# Side-chain changes in a minibinder against a RanBD1 domain-containing protein

## The starting design

The starting design was a 76-residue minibinder with three helices and an arginine-rich loop at each end, modelled against a RanBD1 domain-containing protein from Mycosphaerellaceae. All structures and outcomes described here were computed, and none was measured.

Target sequence: MASAAGQLSFKPVELFGGAITAETPTGWEDVSQIRQVPDTQEVFLHTEGFSSLVFDILERVENPSNNDIEALKFHLSDIIDSEPDAASSTILETASEFQLGKMVGIKCLSLVARVPAGEKMRGRANEPKGGVVVFVILVRLERVETDLVVSVNLPVMREGAVGEGGDVKEVEGLLEVGRKVRERVVGSLEVKDWGLFGEV

Starting binder sequence: RYRRERRRFIIFEGFKVDDERKQEILERFARIDDDDDDIEELLDYLLENGFYPLYKVAYVFFYILSIYRRRRRKRR

This is the structural model for those sequences.
């Protein structure tokens, strides 16, 4: 019951001083209230659960093959590299291209992974125990040598037995939520002021 | 530069908390430096004092968002 995807509603938000706009879920609130985040990030937390949404402005990943799927995989690896058991992560949805609704001609790719839970938790009742489902969305802003990475983090409350499904309905529900959030972000994301990315 | 004005710390709007308690909560958040014991003390403090929404937000910030430890700024 972590998600009622049919109950999601969305609102327009200004990001990075209004230079980027998008729609984000209502009830997912700006975390700058707790602790400042880097100027290159916007972070939203679901107040009724443990989910979050992150917008991260990063340098464009360069690779010899000039392969966008490899860049997306690099960003996933960069996100999860801090976890002790990152090699146990699984891909739930392989990388594919998406069409941005407001920015024609700009490349957008996404994948979905499940990242194992860390060892740092006390395991209090009602804390997530089944890792995190992560939607990674890569928007390649080639004119400004920038990768905009948007992540939807959906912690899984239950531990899952492989193939036996104690968490299967929960994960399916989280995937439905993540797909709706991704769909709305991909459909609404727009750079309003390219001056955000500076000059030489 | 793409710097922007940060929203002020307004985490207490909607909570009935006196000024001394607000300051204590803010000081606890400020002194956390990735030490698991400090994070657990904050979480226990928030739960013991009935600040359940703040506990959830702190949990997500310190445990879930920790997977974003590598950050790169665009060079100027």
């Amino acid at each position: 019951m972590a998600s009622a995807a049919g109950q999601l509603s969305f609102k327009p938000v200004e990001l990075f001083g209004g230079a980027i706009t998008a729609e984000t879920p209502t009830g997912w609130e700006d975390v700058s209230q707790i602790r400042q985040v880097p100027d290159t990030q916007e972070v939203f937390l679901h107040t009724e659960g443990f989910s979050s949404l992150v917008f991260d402005i990063l340098e464009r990943v360069e690779n010899p093959s000039n392969n966008d799927i490899e860049a997306l995989k690099f960003h996933l690896s960069d996100i999860i590299d801090s976890e002790p058991d990152a090699a146990s992560s699984t891909i739930l949805e392989t990388a594919s291209e998406f069409q941005l609704g407001k920015m024609v001609g700009i490349k957008c790719l996404s994948l979905v992974a499940r990242v194992p839970a860390g060892e740092k938790m006390r395991g209090r009742a009602n804390e997530p125990k089944g890792g995190v489902v992560v939607f990674v969305i890569l928007v390649r802003l080639e004119r400004v040598e920038t990768d905009l990475v948007v992540s939807v983090n959906l912690p899984v409350m239950r531990e899952g037995a492989v193939g036996e499904g104690g968490d299967v309905k929960e994960v399916e529900g989280l995937l439905e939520v993540g797909r709706k959030v991704r769909e709305r972000v991909v459909g609404s994301l727009e750079v309003k002021d390219w001056g955000l990315f500076g000059e030489v | 530069r793409y710097r922007r004005e940060r929203r002020r710390f307004i985490i207490f709007e909607g909570f009935k908390v006196d000024d001394e308690r607000k300051q204590e909560i803010l000081e606890r958040f400020a002194r956390i430096d990735d030490d698991d014991d400090d994070i657990e003390e904050l979480l226990d403090y928030l739960l013991e004092n009935g600040f359940y929404p703040l506990y959830k937000v702190a949990y997500v910030f310190f445990y879930i968002l920790s997977i974003y430890r590598r950050r790169r700024r665009k060079r100027r």

The binder's third helix lay along the target, with Y55, K56, Y59 and V60 around target F50, R124 and E127, and with I64, I67 and Y68 near target I79, N153 and P155. On the second helix, binder E40 and D44 formed salt bridges with target R124. The N-terminal loop ran past target Q33 and I34, and the C-terminal tail reached target E59 and D81.

## Trial 1: R72W

R72W left the score about level with that of the starting design. In the binder's tail, arginine had only grazed the target, whereas tryptophan packed against target V37, P38 and Q41 and hydrogen-bonded to Q41. Losses at binder Y2 and R7 may have offset this gain, and the change was not kept.

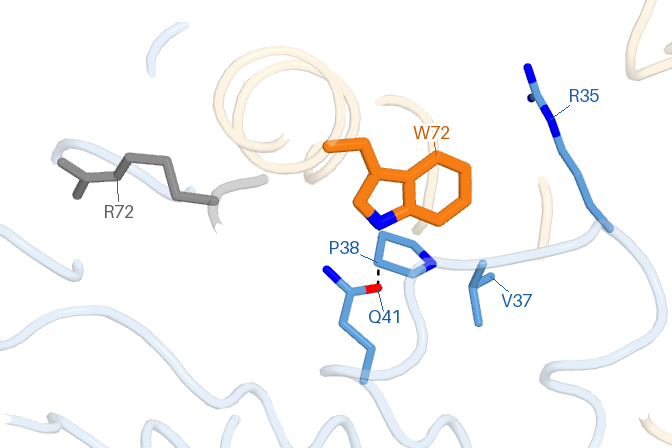
R72W near target R35, V37, P38 and Q41, with the old binder laid onto the new pose and the old side chain in gray, the new one in orange and target residues in blue. Here and below, any dashes link polar atoms that lie close in one sampled model; the description keeps to bonds found in a majority of the models.

## Trial 2: D33G + I67M

D33G + I67M was superior by the score and became the best design so far. Binder D33 had made no stable contact, and glycine only brushed target R35. On the third helix, methionine met target I79 and E83, as isoleucine had. Its flexibility may have helped the helix settle, since binder Y55, I64 and Y68 all gained contacts, but neither change was tested alone.

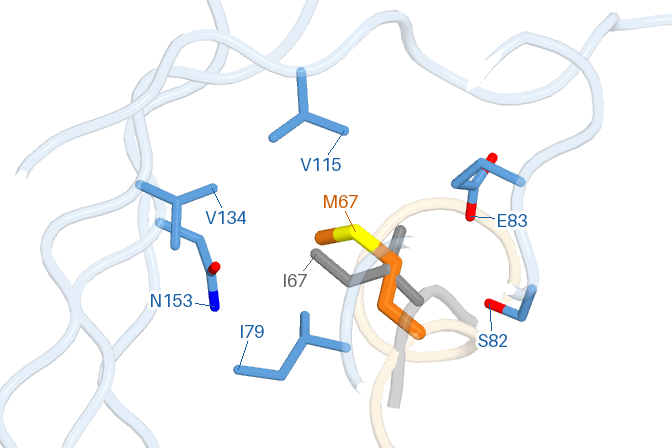
I67M among target I79, S82, E83 and V115.

## Trial 3: K56V + Y68N

K56V + Y68N proved inferior by the score and was discarded. Binder K56 had lain against target G49 and F50 and hydrogen-bonded to the backbone of E48. Binder Y68 had packed against target V54 and I79 and hydrogen-bonded to S151 and N153. The variant could not be placed reliably, perhaps because both replacements were too short to reach these partners.

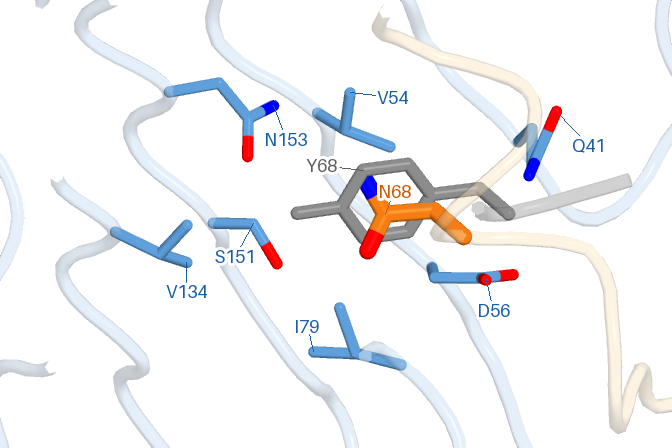
Y68N near target V54, I79, S151 and N153.

## Trial 4: M67Q + Y68F

The score judged M67Q + Y68F inferior, and the pair was dropped. Polar glutamine scarcely reached target I79, against which methionine had packed. Phenylalanine retained packing on target I79 and N153 but, lacking a hydroxyl, lost the hydrogen bonds to S151 and N153. This suggested that binder position 68 needed both ring and hydroxyl, although M67Q could also account for the decline.

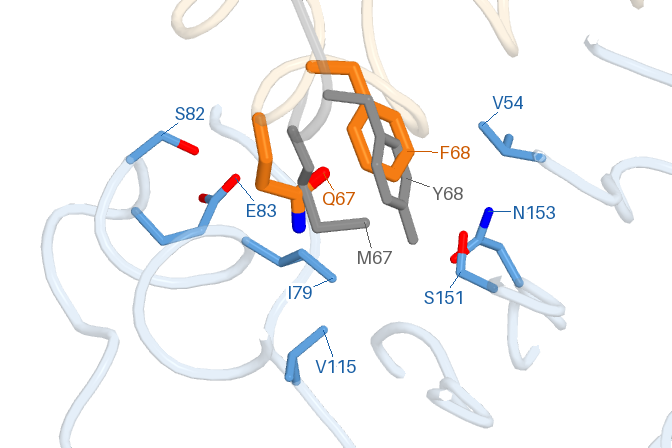
Y68F and M67Q near target V54, I79, E83, S151 and N153.

## Trial 5: A30V + L65A

A30V + L65A was inferior to the best design so far and was not retained. Binder A30, on the first helix, had sat at the margin of target I34 and R35, while binder L65 had rested on target V43. No dependable binding mode emerged. Trimming the leucine probably removed hydrophobic packing, and the branched valine may have fitted its helix poorly.

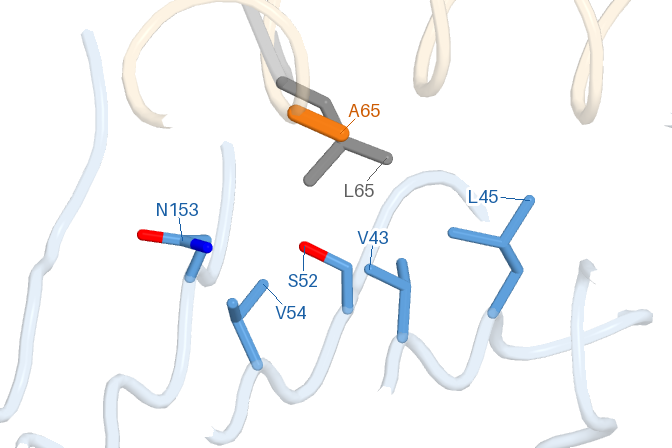
L65A near target V43, L45 and V54.

## Trial 6: Y55N + M67G

With Y55N + M67G, the design was inferior by the score, and both changes were rejected. Binder Y55 had packed against target F50 and hydrogen-bonded to E127, and binder M67 had covered target I79 and E83. The new complex was too uncertain to interpret, but asparagine offered no aromatic surface, and glycine both removed a side chain and tends to loosen helices.

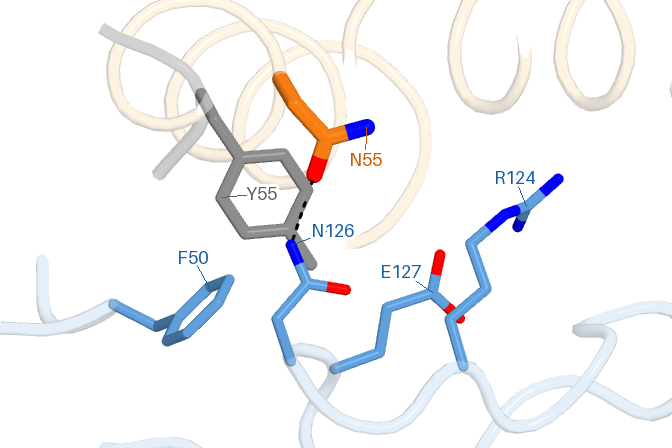
Y55N near target F50, R124 and E127.

## Trial 7: I11L + K56R

I11L + K56R produced a design superior by the score, and both changes were carried forward. Binder L11 touched target I34, as isoleucine had. Binder R56 kept the packing on target G49 and F50, added packing on E48, and shifted its hydrogen bond from the backbone of E48 to that of T47. The broad guanidinium group plausibly suited this loop, though its contribution was not isolated.

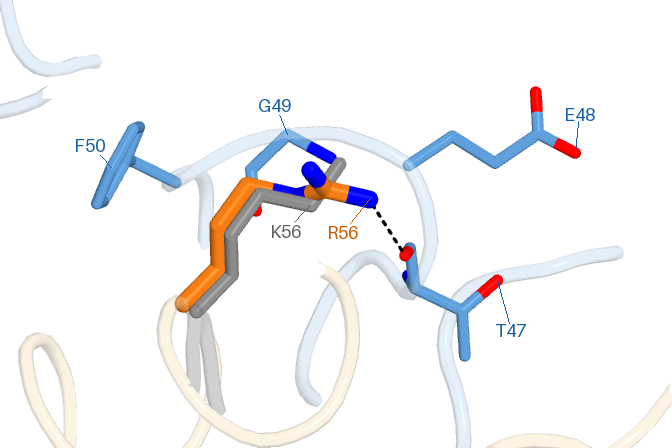
K56R beside target T47, E48, G49 and F50.

## Trial 8: I32L + Y55P

I32L + Y55P was far inferior by the score and was abandoned. Binder I32 had hydrogen-bonded through its backbone to target R35, which leucine could in principle also do. Proline, however, removed the ring that had met target F50 and could have distorted the third helix. It was the likelier cause, but without a trustworthy placement this remained an inference.

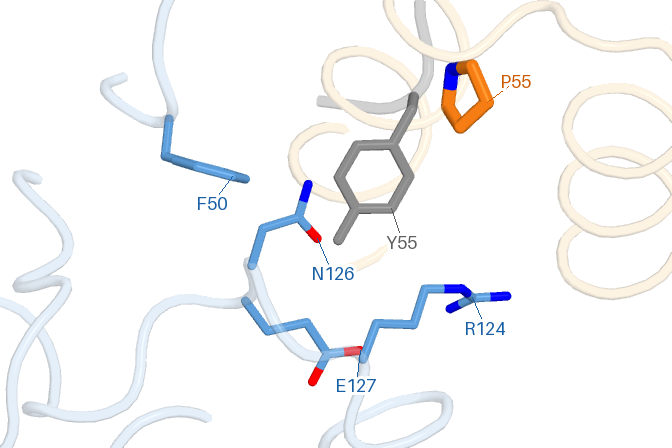
Y55P near target F50, R124 and E127.

## Trial 9: R76I

The single change R76I was superior by the score and joined the best design so far. The binder's terminal arginine had packed against target L196, and isoleucine extended this packing to T40 and I57. Binder R72 also gained a backbone hydrogen bond with target E59. A nonpolar residue apparently anchored the tail on this largely hydrophobic patch, outweighing contacts lost along the third helix.

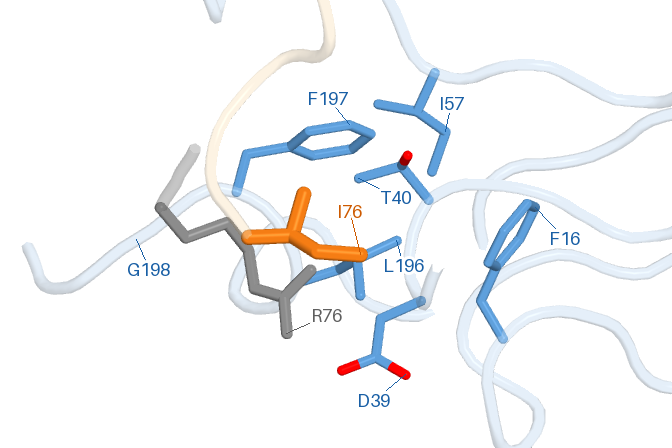
R76I among target F16, T40, I57, L196 and F197.

## Trial 10: L11I + R73E

By the score, L11I + R73E was inferior, so neither change was kept. Binder R73 had packed against target P38 and T40, hydrogen-bonded to T40 and formed a salt bridge with D56. Glutamate kept only glancing contact, probably because it shared the charge of D56. The restored binder I11 moved from target I34 to Q33 and may have contributed too.

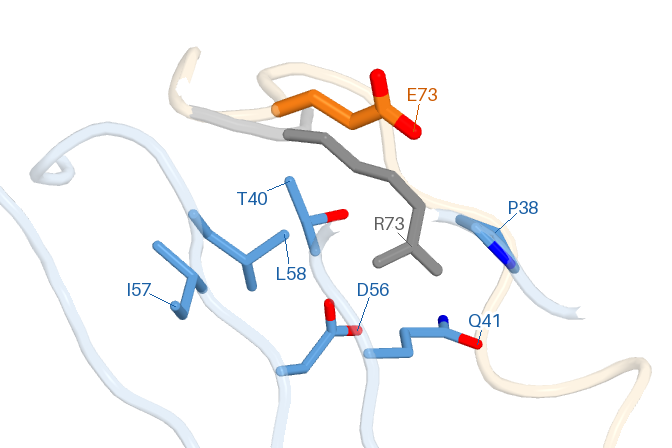
R73E near target P38, T40 and D56.

## Trial 11: E40D + S66T

E40D + S66T made no appreciable difference to the score and was not adopted. On the second helix, aspartate preserved the salt bridges with target R122 and R124, suggesting that charge mattered more than length there. Binder position 66 stayed peripheral, just reaching target S82 as either serine or threonine.

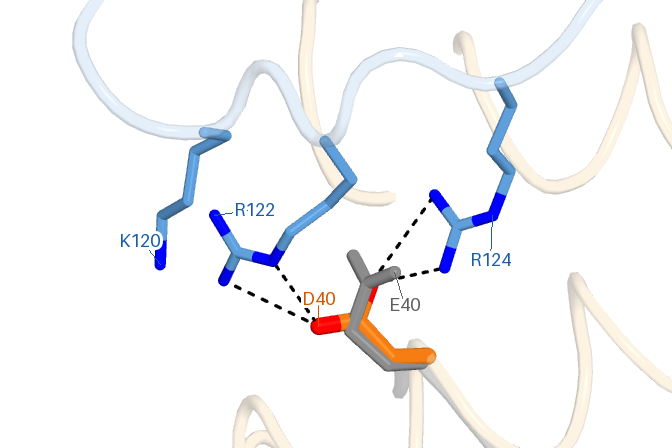
E40D near target K120, R122 and R124.

## Trial 12: L11W + P53R

L11W + P53R emerged as superior by the score, and the pair was carried forward. Where leucine had met only target I34, tryptophan spread across E29, Q33, I34, L45 and T47 and hydrogen-bonded to Q33 and the backbone of D30. Binder P53 had hardly reached target T47, whereas arginine packed against it and, like binder R56, now formed a salt bridge with target E48. Both broader coverage and complementary charge may have helped.

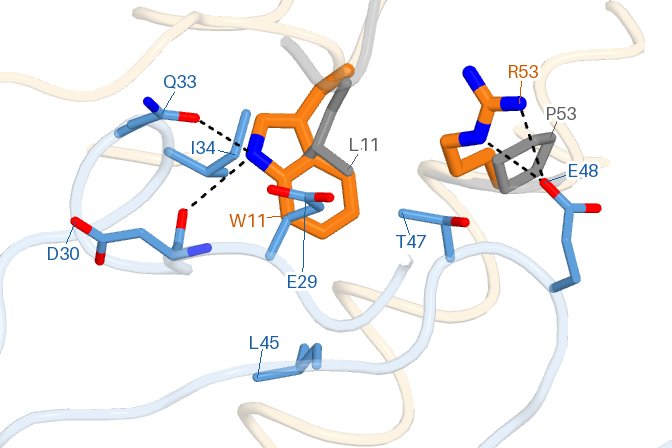
L11W and P53R among target E29, D30, Q33, I34, L45, T47 and E48.

## Trial 13: I64V

I64V scored about the same as the best design so far, which kept its isoleucine. The smaller valine still packed against target N153 but no longer against P155. That contact therefore appeared to contribute little.

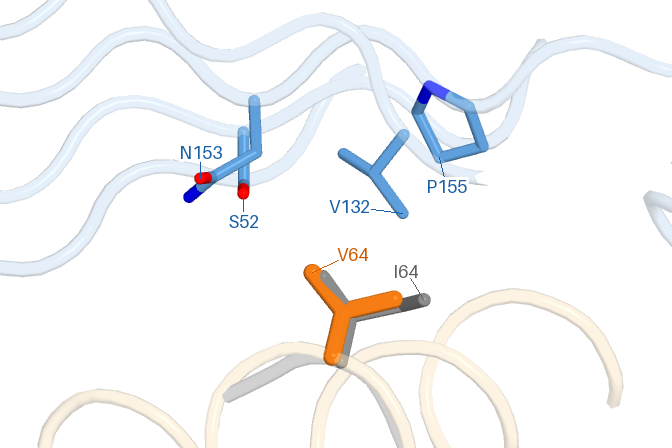
I64V near target V132, N153 and P155.

## Trial 14: A30E + R71Q

A30E + R71Q came out inferior by the score and was set aside. Binder R71 had formed a salt bridge with target D78 and a hydrogen bond with H75, while neutral glutamine retained only the packing on L58. Binder position 30 remained marginal as glutamate. The lost charge pair offered the simplest explanation, although binder R4 and R7 also lost polar contacts.

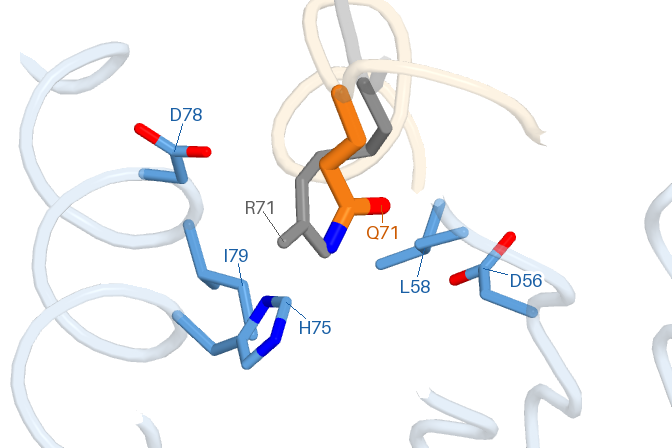
R71Q near target L58, H75 and D78.

## Trial 15: I10N + F15L

The score rated I10N + F15L superior, making it the best design so far. Binder I10 had packed against target E29 and T47, and asparagine gave up those contacts, which binder F9 took over. Binder position 15 had no lasting contact before or after. The N-terminal loop may have rearranged favorably, but the contacts did not clearly explain the gain.

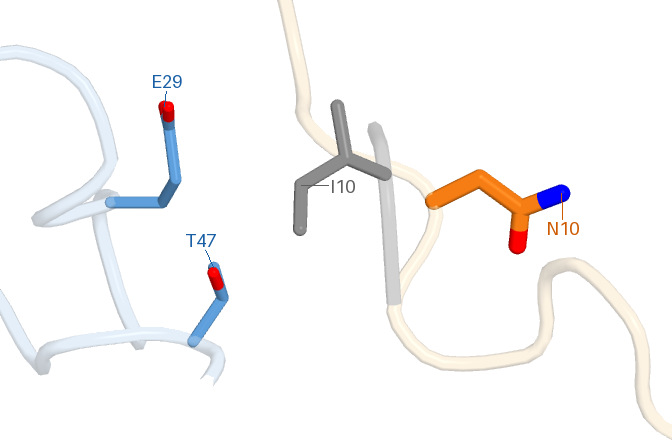
I10N near target E29 and T47.

## Trial 16: L26Y + R53N

L26Y + R53N was inferior by the score and was not taken up. On the first helix, tyrosine packed against target I34, as leucine had. Asparagine at binder position 53 lost the salt bridge with target E48 and the hydrogen bond to the backbone of T47, consistent with a need for length and positive charge. Binder W11 also lost contacts, so the tyrosine may have disturbed the region around target I34.

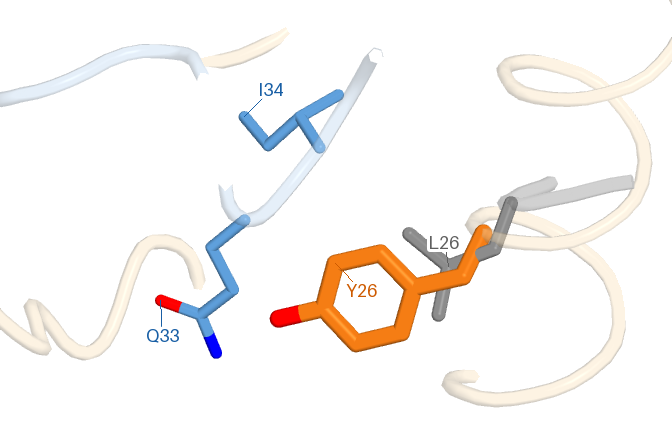
L26Y beside target Q33 and I34.

## The final design

The best design overall came from trial 15 and carried I10N + I11W + F15L + D33G + P53R + K56R + I67M + R76I. It was far superior to the start by the score, and its interface was predicted with confidence.

Final binder sequence: RYRRERRRFNWFEGLKVDDERKQEILERFARIGDDDDDIEELLDYLLENGFYRLYRVAYVFFYILSMYRRRRRKRI

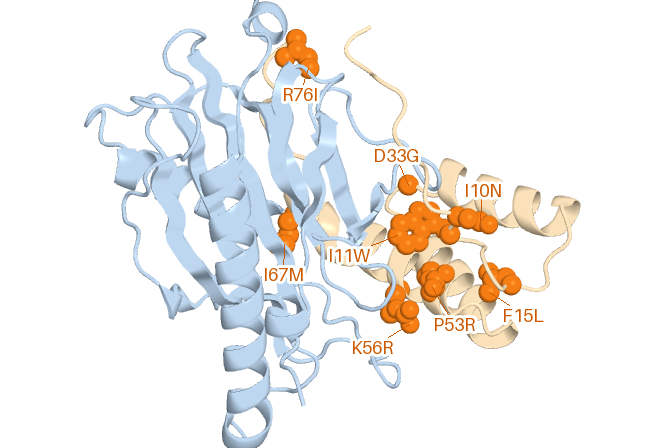
The whole final complex, with the target in pale blue, the binder in pale orange and the side chains that differ from the start as orange spheres.

## What the target wants from a binder

The predictions favored an intact third helix as the core of the interface. Binder Y68 supplied a ring and a hydroxyl for target V54, I79 and N153, M67 and L65 supplied nonpolar bulk, and Y55 and Y59 presented aromatic faces to target F50. Beyond this helix, the models favored tryptophan at binder position 11, across target I34 and L45, and isoleucine at position 76, against target I57 and L196. Of the retained changes, only R76I was tested alone.

Complementary charges surrounded this core. The predictions favored arginine at binder positions 53 and 56 for target E48, at 71 for target D78 and at 73 for target D56. Acidic residues at binder positions 40 and 44 matched target R122 and R124, with either glutamate or aspartate tolerated at 40.

Although tested in pairs, the inferior designs argued against putting glycine or proline within the third helix, shrinking its main contact residues other than I64, or neutralizing or reversing the arginines that faced target acids. Added contacts alone, as with R72W, did not ensure stronger predicted binding.